# Substitutions in a nanobody against putative allophanate hydrolase subunit 1

The target was putative allophanate hydrolase subunit 1 from Escherichia coli.

Target sequence: MQRARCYLIGETAVVLELEPPVTLASQKRIWRLAQRLVDMPNVVEAIPGMNNITVIYVILSRWRWMP

Starting nanobody, numbered sequentially along the chain: QVQLVESGGALVQPGGSLRLSCAASGFTSRPPSMRWYRQAPGKEREWVAAILLPVGFPTYEDSVKGRFTISRDDARNTVYLQMNSLKPEDTAVYYCAADSKGFYLDSSDDDDYDHWGQGTQVTVSS

This is the structural model for those sequences.
């Protein structure tokens, strides 16, 4: 399975970025991964890009990590 | 003073089940992911499973897929590894890890994470 780096944008979005290279196969994996992500209960959108997915979500229950 | 504490390791018979816990404390913000590794005696440490914490999306190493389930409890800052249909080959010390900067979901080098737990021993033997 191709590695996918992830990082947070604020409190309501996460980006999953596939390891290069960008190929047709990696684009198909991005599309399939986006479909799996959008099916998750708290996901609002899963927006595929060239080699990444931006996942916008709501917090259904809070982690108590914030000060 | 980030801490990850694994628990739940035990001796079980083949075909048995265990649930491991990884309790996280000391984080100032939610890490993007947490994951489980294992290391058997005389072998290299191997990745087992990971979870994308904001949404609960799981990934698994091929040999545990269908038998192990990673999950989270947001209220307790805890990640679980439910291990079913255990085999002698699953015998290892199990570690959890977290990375506050970013990580690879489905493979693992030591470079990808900030903290290890101390590990919990799982032994599958008759």
């Amino acid at each position: 399975m191709q590695r996918a780096r992830c990082y947070l944008i604020g409190e309501t979005a996460v980006v999953l970025e596939l390891e290069p290279p960008v190929t047709l196969a990696s684009q198909k994996r991005i599309w399939r991964l986006a479909q799996r992500l959008v099916d998750m209960p708290n996901v609002v959108e899963a927006i595929p890009g060239m080699n990444n997915i931006t996942v916008i979500y709501v917090i259904l229950s809070r982690w108590r990590w914030m000060p | 003073q980030v801490q990850l504490v694994e628990s739940g390791g035990a001796l079980v018979q083949p075909g048995g089940s265990l649930r491991l816990s990884c309790a996280a404390s000391g984080f100032t913000s939610r890490p993007p992911s947490m994951r489980w590794y294992r290391q058997a005696p005389g072998k290299e440490r191997e990745w087992v499973a990971a979870i994308l914490l904001p949404v609960g999306f799981p990934t698994y190493e091929d040999s545990v897929k269908g038998r192990f389930t990673i999950s989270r409890d947001d209220a307790r800052n805890t990640v679980y590894l439910q291990m079913n249909s255990l085999k002698p080959e699953d015998t290892a010390v199990y570690y959890c890890a977290a990375d506050s900067k970013g990580f690879y979901l489905d493979s693992s080098d030591d470079d990808d994470y900030d903290h290890w737990g101390q590990g919990t021993q799982v032994t599958v033997s008759s």

All structures and outcomes here were computed predictions, not measurements.

## Round 1: K101E

With K101E introduced, predicted affinity fell, so the starting design remained the parent, the best design so far. The binder's K101, in CDR3, had only grazed target C6 and Y7. The variant could not be placed reliably, leaving the cost of this charge reversal unexplained.

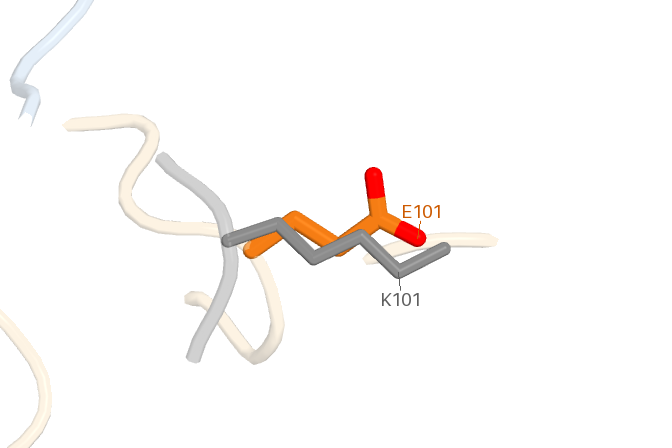
K101E, with no target residue close enough to draw; close-ups show old side chains gray, new ones orange and target residues blue. Dashes in these pictures mark polar contacts in a single prediction; the text goes by what most predictions agree on, which may be fewer bonds.

## Round 2: P32W

The P32W variant was predicted to perform worse than the parent and was dropped. P32 in CDR1 had rested against target L8, and with tryptophan there was no dependable binding pose. The large indole ring may have been too bulky for this spot.

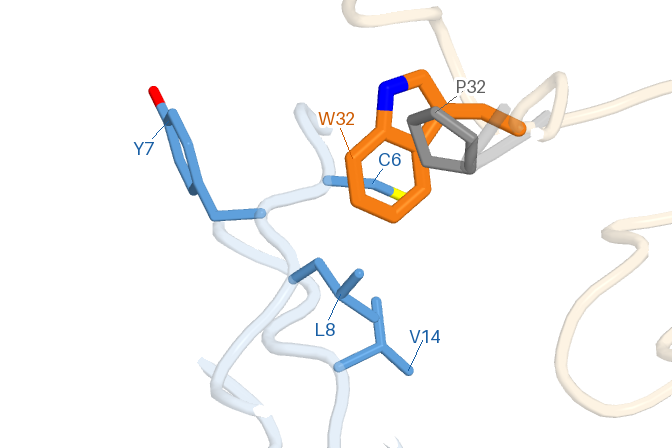
P32W beside target C6, Y7, L8 and V14.

## Round 3: T28E

T28E neither helped nor hurt modelled binding, and the parent stayed. T28 in CDR1 had brushed target W65, M66 and P67. Glutamate made no lasting contact, although binder R30 gained packing on target W65. Position 28 seemed peripheral to the interface.

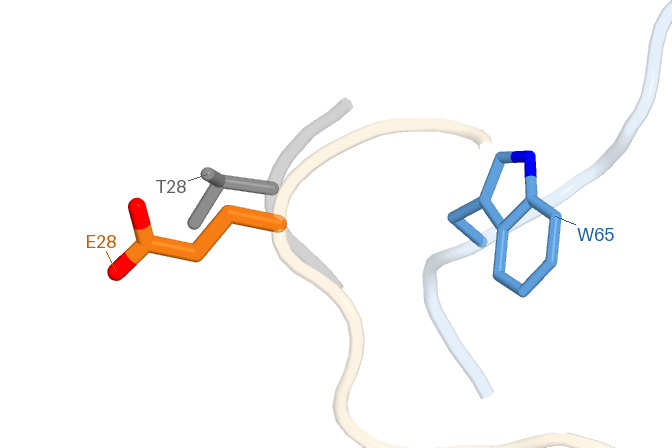
T28E near target W65.

## Round 4: P32L

With P32L, predicted affinity rose, and this variant became the parent. Leucine kept proline's contact with target L8 and also reached C6. Elsewhere, binder D99 gained a salt bridge to target R3, while binder V55 traded packing on target V43 for M40 and added a backbone hydrogen bond to N42. Binder L52 lost contact with target C6 and V14.

Taken with round 2, this suggested a hydrophobic patch with room for a medium aliphatic side chain, but not for tryptophan.

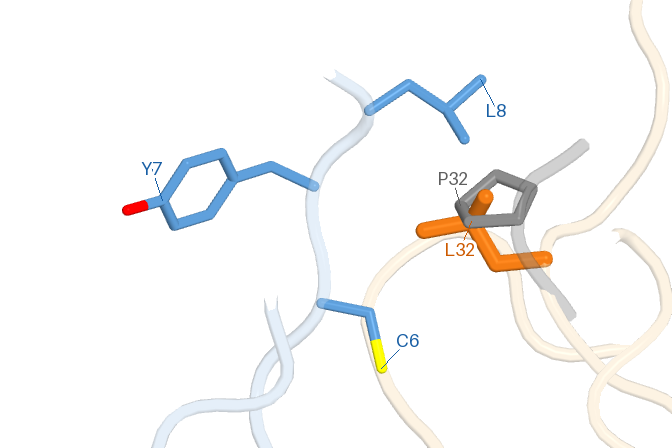
P32L beside target C6, Y7 and L8.

## Round 5: F57M

The F57M variant performed far worse than the parent in the prediction and was discarded. F57 in CDR2 had lain against target L33, R36, L37 and M40, along a helix and the adjoining loop. The variant had no reliable pose. Methionine is hydrophobic too, but its flexible chain probably could not replace a broad, rigid ring.

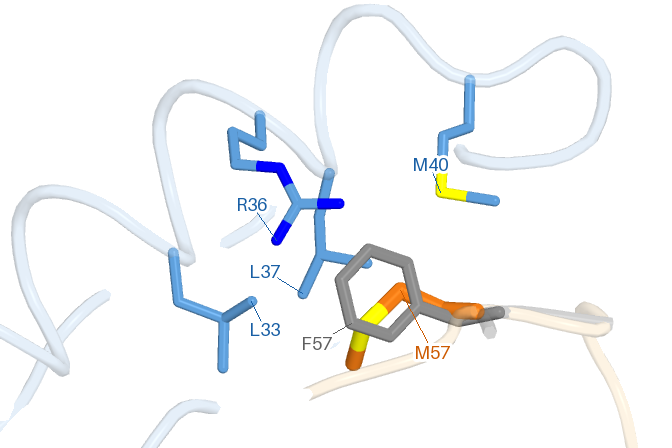
F57M with target L33, R36, L37 and M40.

## Round 6: F57I

F57I hurt predicted binding severely and was not kept. Where phenylalanine had covered the target helix, isoleucine left the binder's placement uncertain. Two different nonpolar replacements had now failed, suggesting that this surface needed the ring's shape as well as its hydrophobicity.

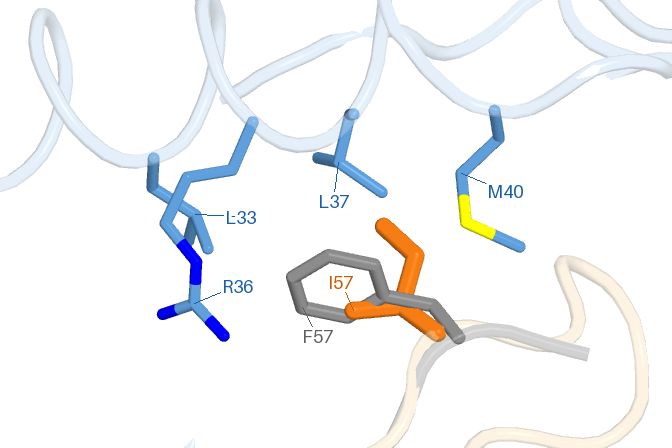
F57I, laid onto the parent's pose, with target L33, R36, L37 and M40.

## Round 7: D99S/L105F

With D99S/L105F in CDR3, predicted affinity fell, and the parent was retained. In that parent, binder K101, F103 and L105 formed backbone hydrogen bonds with target C6, A4 and Q2, respectively, much as neighboring strands do in a sheet.

The variant lost this pairing, although F105 packed against target A4, L18 and L33. Serine also gave up the salt bridge to target R3, which binder D109 took over. The larger ring may have displaced the backbone, but neither substitution was tested alone.

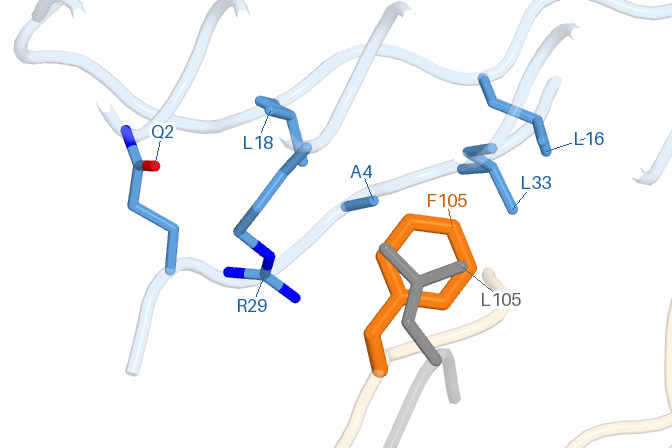
L105F among target Q2, A4, L16, L18, R29 and L33.

## Round 8: F27W/F57Y

The F27W/F57Y variant was predicted to bind less well than the parent and was set aside. In CDR1, tryptophan met target W65 as phenylalanine had, and the new CDR2 tyrosine still covered target L33, R36, L37 and M40. Binder D112 lost its packing and salt bridge with target R3. With the local contacts preserved, nothing showed which substitution was responsible.

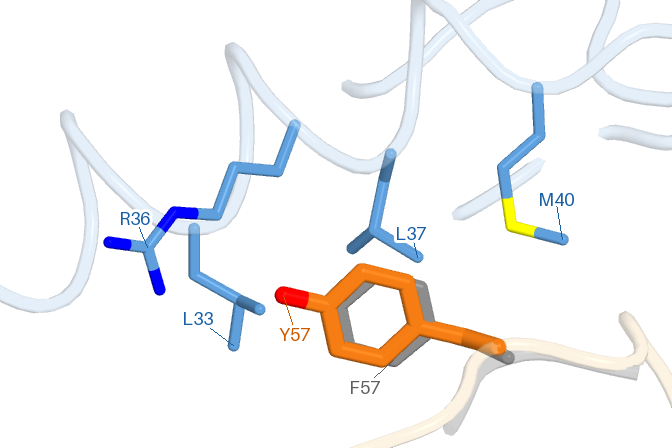
F57Y against target L33, R36, L37 and M40.

## Round 9: K101E

K101E, now made on the P32L parent, helped predicted binding and was carried forward. Glutamate kept lysine's backbone hydrogen bond with target C6. Binder D74 gained packing on target R62, and binder D112 stopped packing on target R3.

The same substitution had hurt in round 1, when binder F103 was the backbone partner of target C6 and residue 101 was scarcely engaged. With the pairing shifted by two residues, a negative charge may have been better placed near target R3 and R5, although no new salt bridge appeared. A substitution's effect could evidently depend on its background.

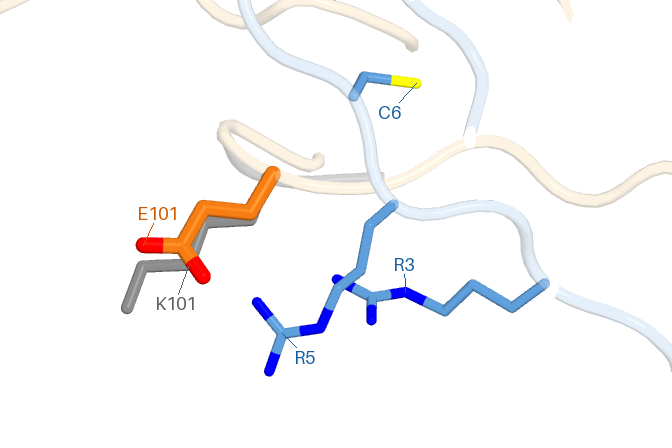
K101E near target R3, R5 and C6.

## Round 10: R30F/D99N

With R30F/D99N, predicted affinity dropped sharply, and the parent stood. In CDR1, F30 kept arginine's contact with target W65 and added R64. In CDR3, neutral asparagine lost the salt bridge to target R3, which again passed to binder D109, and binder L105 lost its backbone bond to target Q2. The resemblance to round 7 hinted that D99 helped organize CDR3, though R30F could also have contributed.

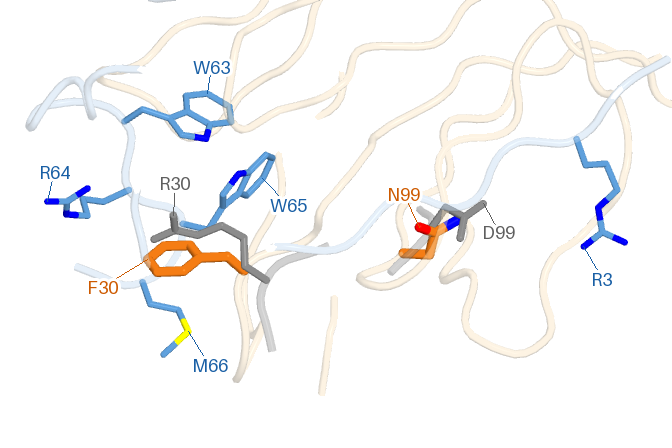
R30F/D99N with target R3, W63, R64, W65 and M66.

## Round 11: V55R/D112L

The V55R/D112L variant fared far worse than the parent in modelled binding and was dropped. Binder V55 in CDR2 had packed against target Y57, whereas D112 in CDR3 had no persistent contact. No convincing pose emerged. A long, charged arginine in a small nonpolar contact was a plausible cause, but its effect could not be separated from that of D112L.

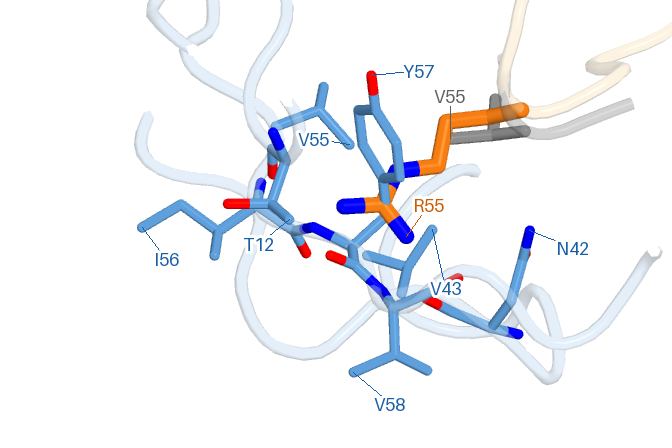
Binder V55R, laid onto the parent's pose, near target N42, V43 and Y57.

## Round 12: F27Y

F27Y left predicted binding about the same and was not adopted. Either ring at this CDR1 position packed against target W65, so the added hydroxyl apparently brought neither a useful bond nor a clash.

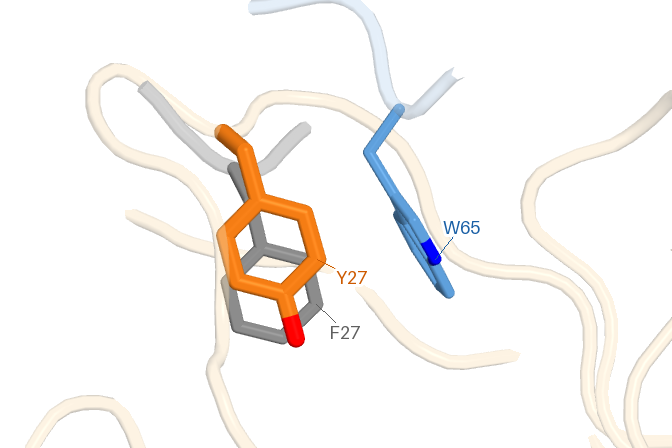
F27Y beside target W65.

## Round 13: G102W/L105H

With G102W/L105H in CDR3, computed affinity fell steeply, and the pair was rejected. Binder G102 had lightly touched target R3 through C6. Binder L105 had bonded to the backbone of target Q2 and packed against Q2, A4, L18 and L33. The variant could not be placed with confidence. Tryptophan might have crowded the target strand, or polar histidine might have suited leucine's largely nonpolar site poorly.

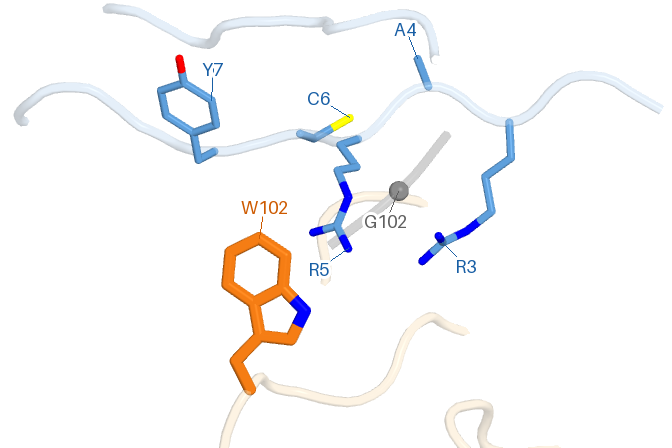
G102W, laid onto the parent's pose, along target R3 through Y7.

## Round 14: G56L/S107I

The G56L/S107I variant was predicted to perform far worse than the parent and was discarded. G56 in CDR2 had only skimmed target M40, as S107 in CDR3 had target M1. Such light contacts did not explain why the variant lacked a reliable pose. One possibility was that glycine allowed a backbone turn needed to position binder F57.

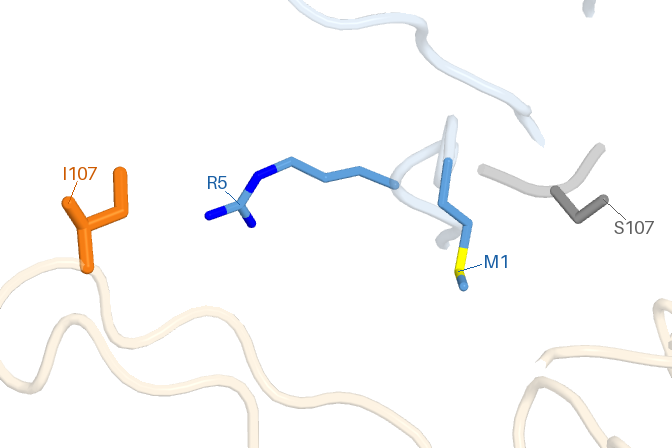
S107I, laid onto the parent's pose, near target M1 and R5.

## Round 15: F103Y

F103Y hurt modelled binding badly, leaving the parent in place. F103 in CDR3 had paired with the backbone of target A4, whereas tyrosine made only glancing contact with A4, R5 and C6. Binder E101 lost its backbone bond to target C6, and binder D99 its salt bridge to target R3. Burying a hydroxyl without a partner is costly, which may have pushed the loop away from the strand.

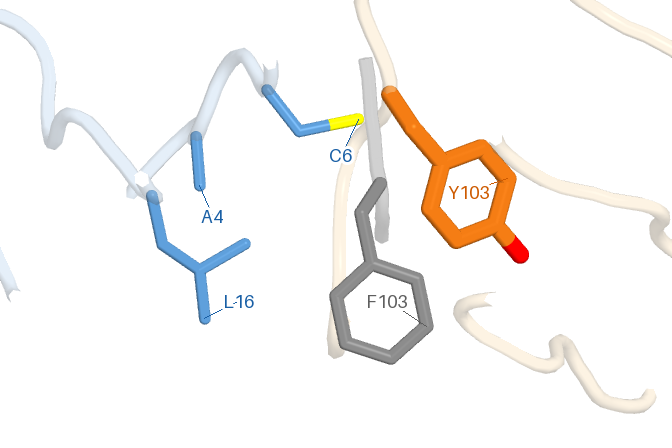
F103Y with target A4, C6 and L16.

## Round 16: F27V/G102M

With F27V/G102M, predicted affinity rose, and both substitutions were kept. V27 in CDR1 still touched target W65, while M102 in CDR3 packed along target R3, A4 and R5, which glycine had hardly reached. Binder F103 gained packing on target L16, binder Y104 a hydrogen bond to target R3, and binder D106 a backbone bond with target Q2.

Binder D74 lost contact with target R62, and binder D99 lost its salt bridge, so that bridge appeared dispensable here. The new contacts pointed toward methionine, but the credit belonged to the pair.

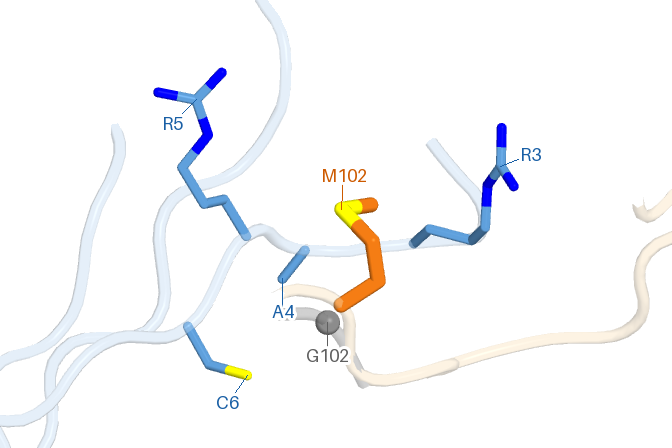
G102M along target R3, A4, R5 and C6.

## The final design: F27V/P32L/K101E/G102M

The round 16 variant was the best overall. It was predicted to bind far better than the starting design, with moderate confidence in the modelled interface.

Final sequence: QVQLVESGGALVQPGGSLRLSCAASGVTSRPLSMRWYRQAPGKEREWVAAILLPVGFPTYEDSVKGRFTISRDDARNTVYLQMNSLKPEDTAVYYCAADSEMFYLDSSDDDDYDHWGQGTQVTVSS

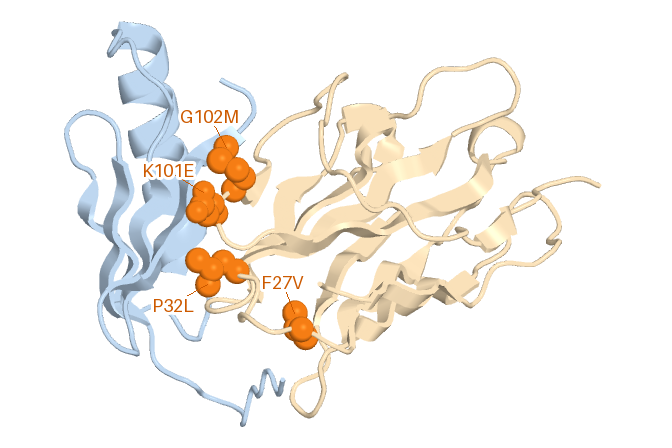
The final complex, with the target pale blue, the binder pale orange and the side chains of F27V/P32L/K101E/G102M as orange spheres.

## What this target wanted from a binder

The predictions favored a CDR3 paired with the target's N-terminal backbone, joining binder E101 to target C6, F103 to A4, and L105 and D106 to Q2. Phenylalanine was strongly preferred to tyrosine at binder position 103. Glutamate at 101 helped only with L32 present, and flexible methionine at 102 was favored together with V27.

Around that pairing, the predictions favored well-fitted hydrophobic side chains: leucine at binder position 32 against target C6, Y7 and L8, and phenylalanine at 57 against target L33, R36, L37 and M40. CDR1 and nearby framework residues gathered around target W65, where binder position 27 accepted phenylalanine, tyrosine or, alongside M102, valine.

The predictions argued against tryptophan at binder position 32, methionine or isoleucine at 57, and tyrosine at 103. Changes to binder R30, V55, G56, D99, L105, S107 and D112 fared poorly too, but were tried only in pairs, so they called for caution without showing that any one of those residues was essential.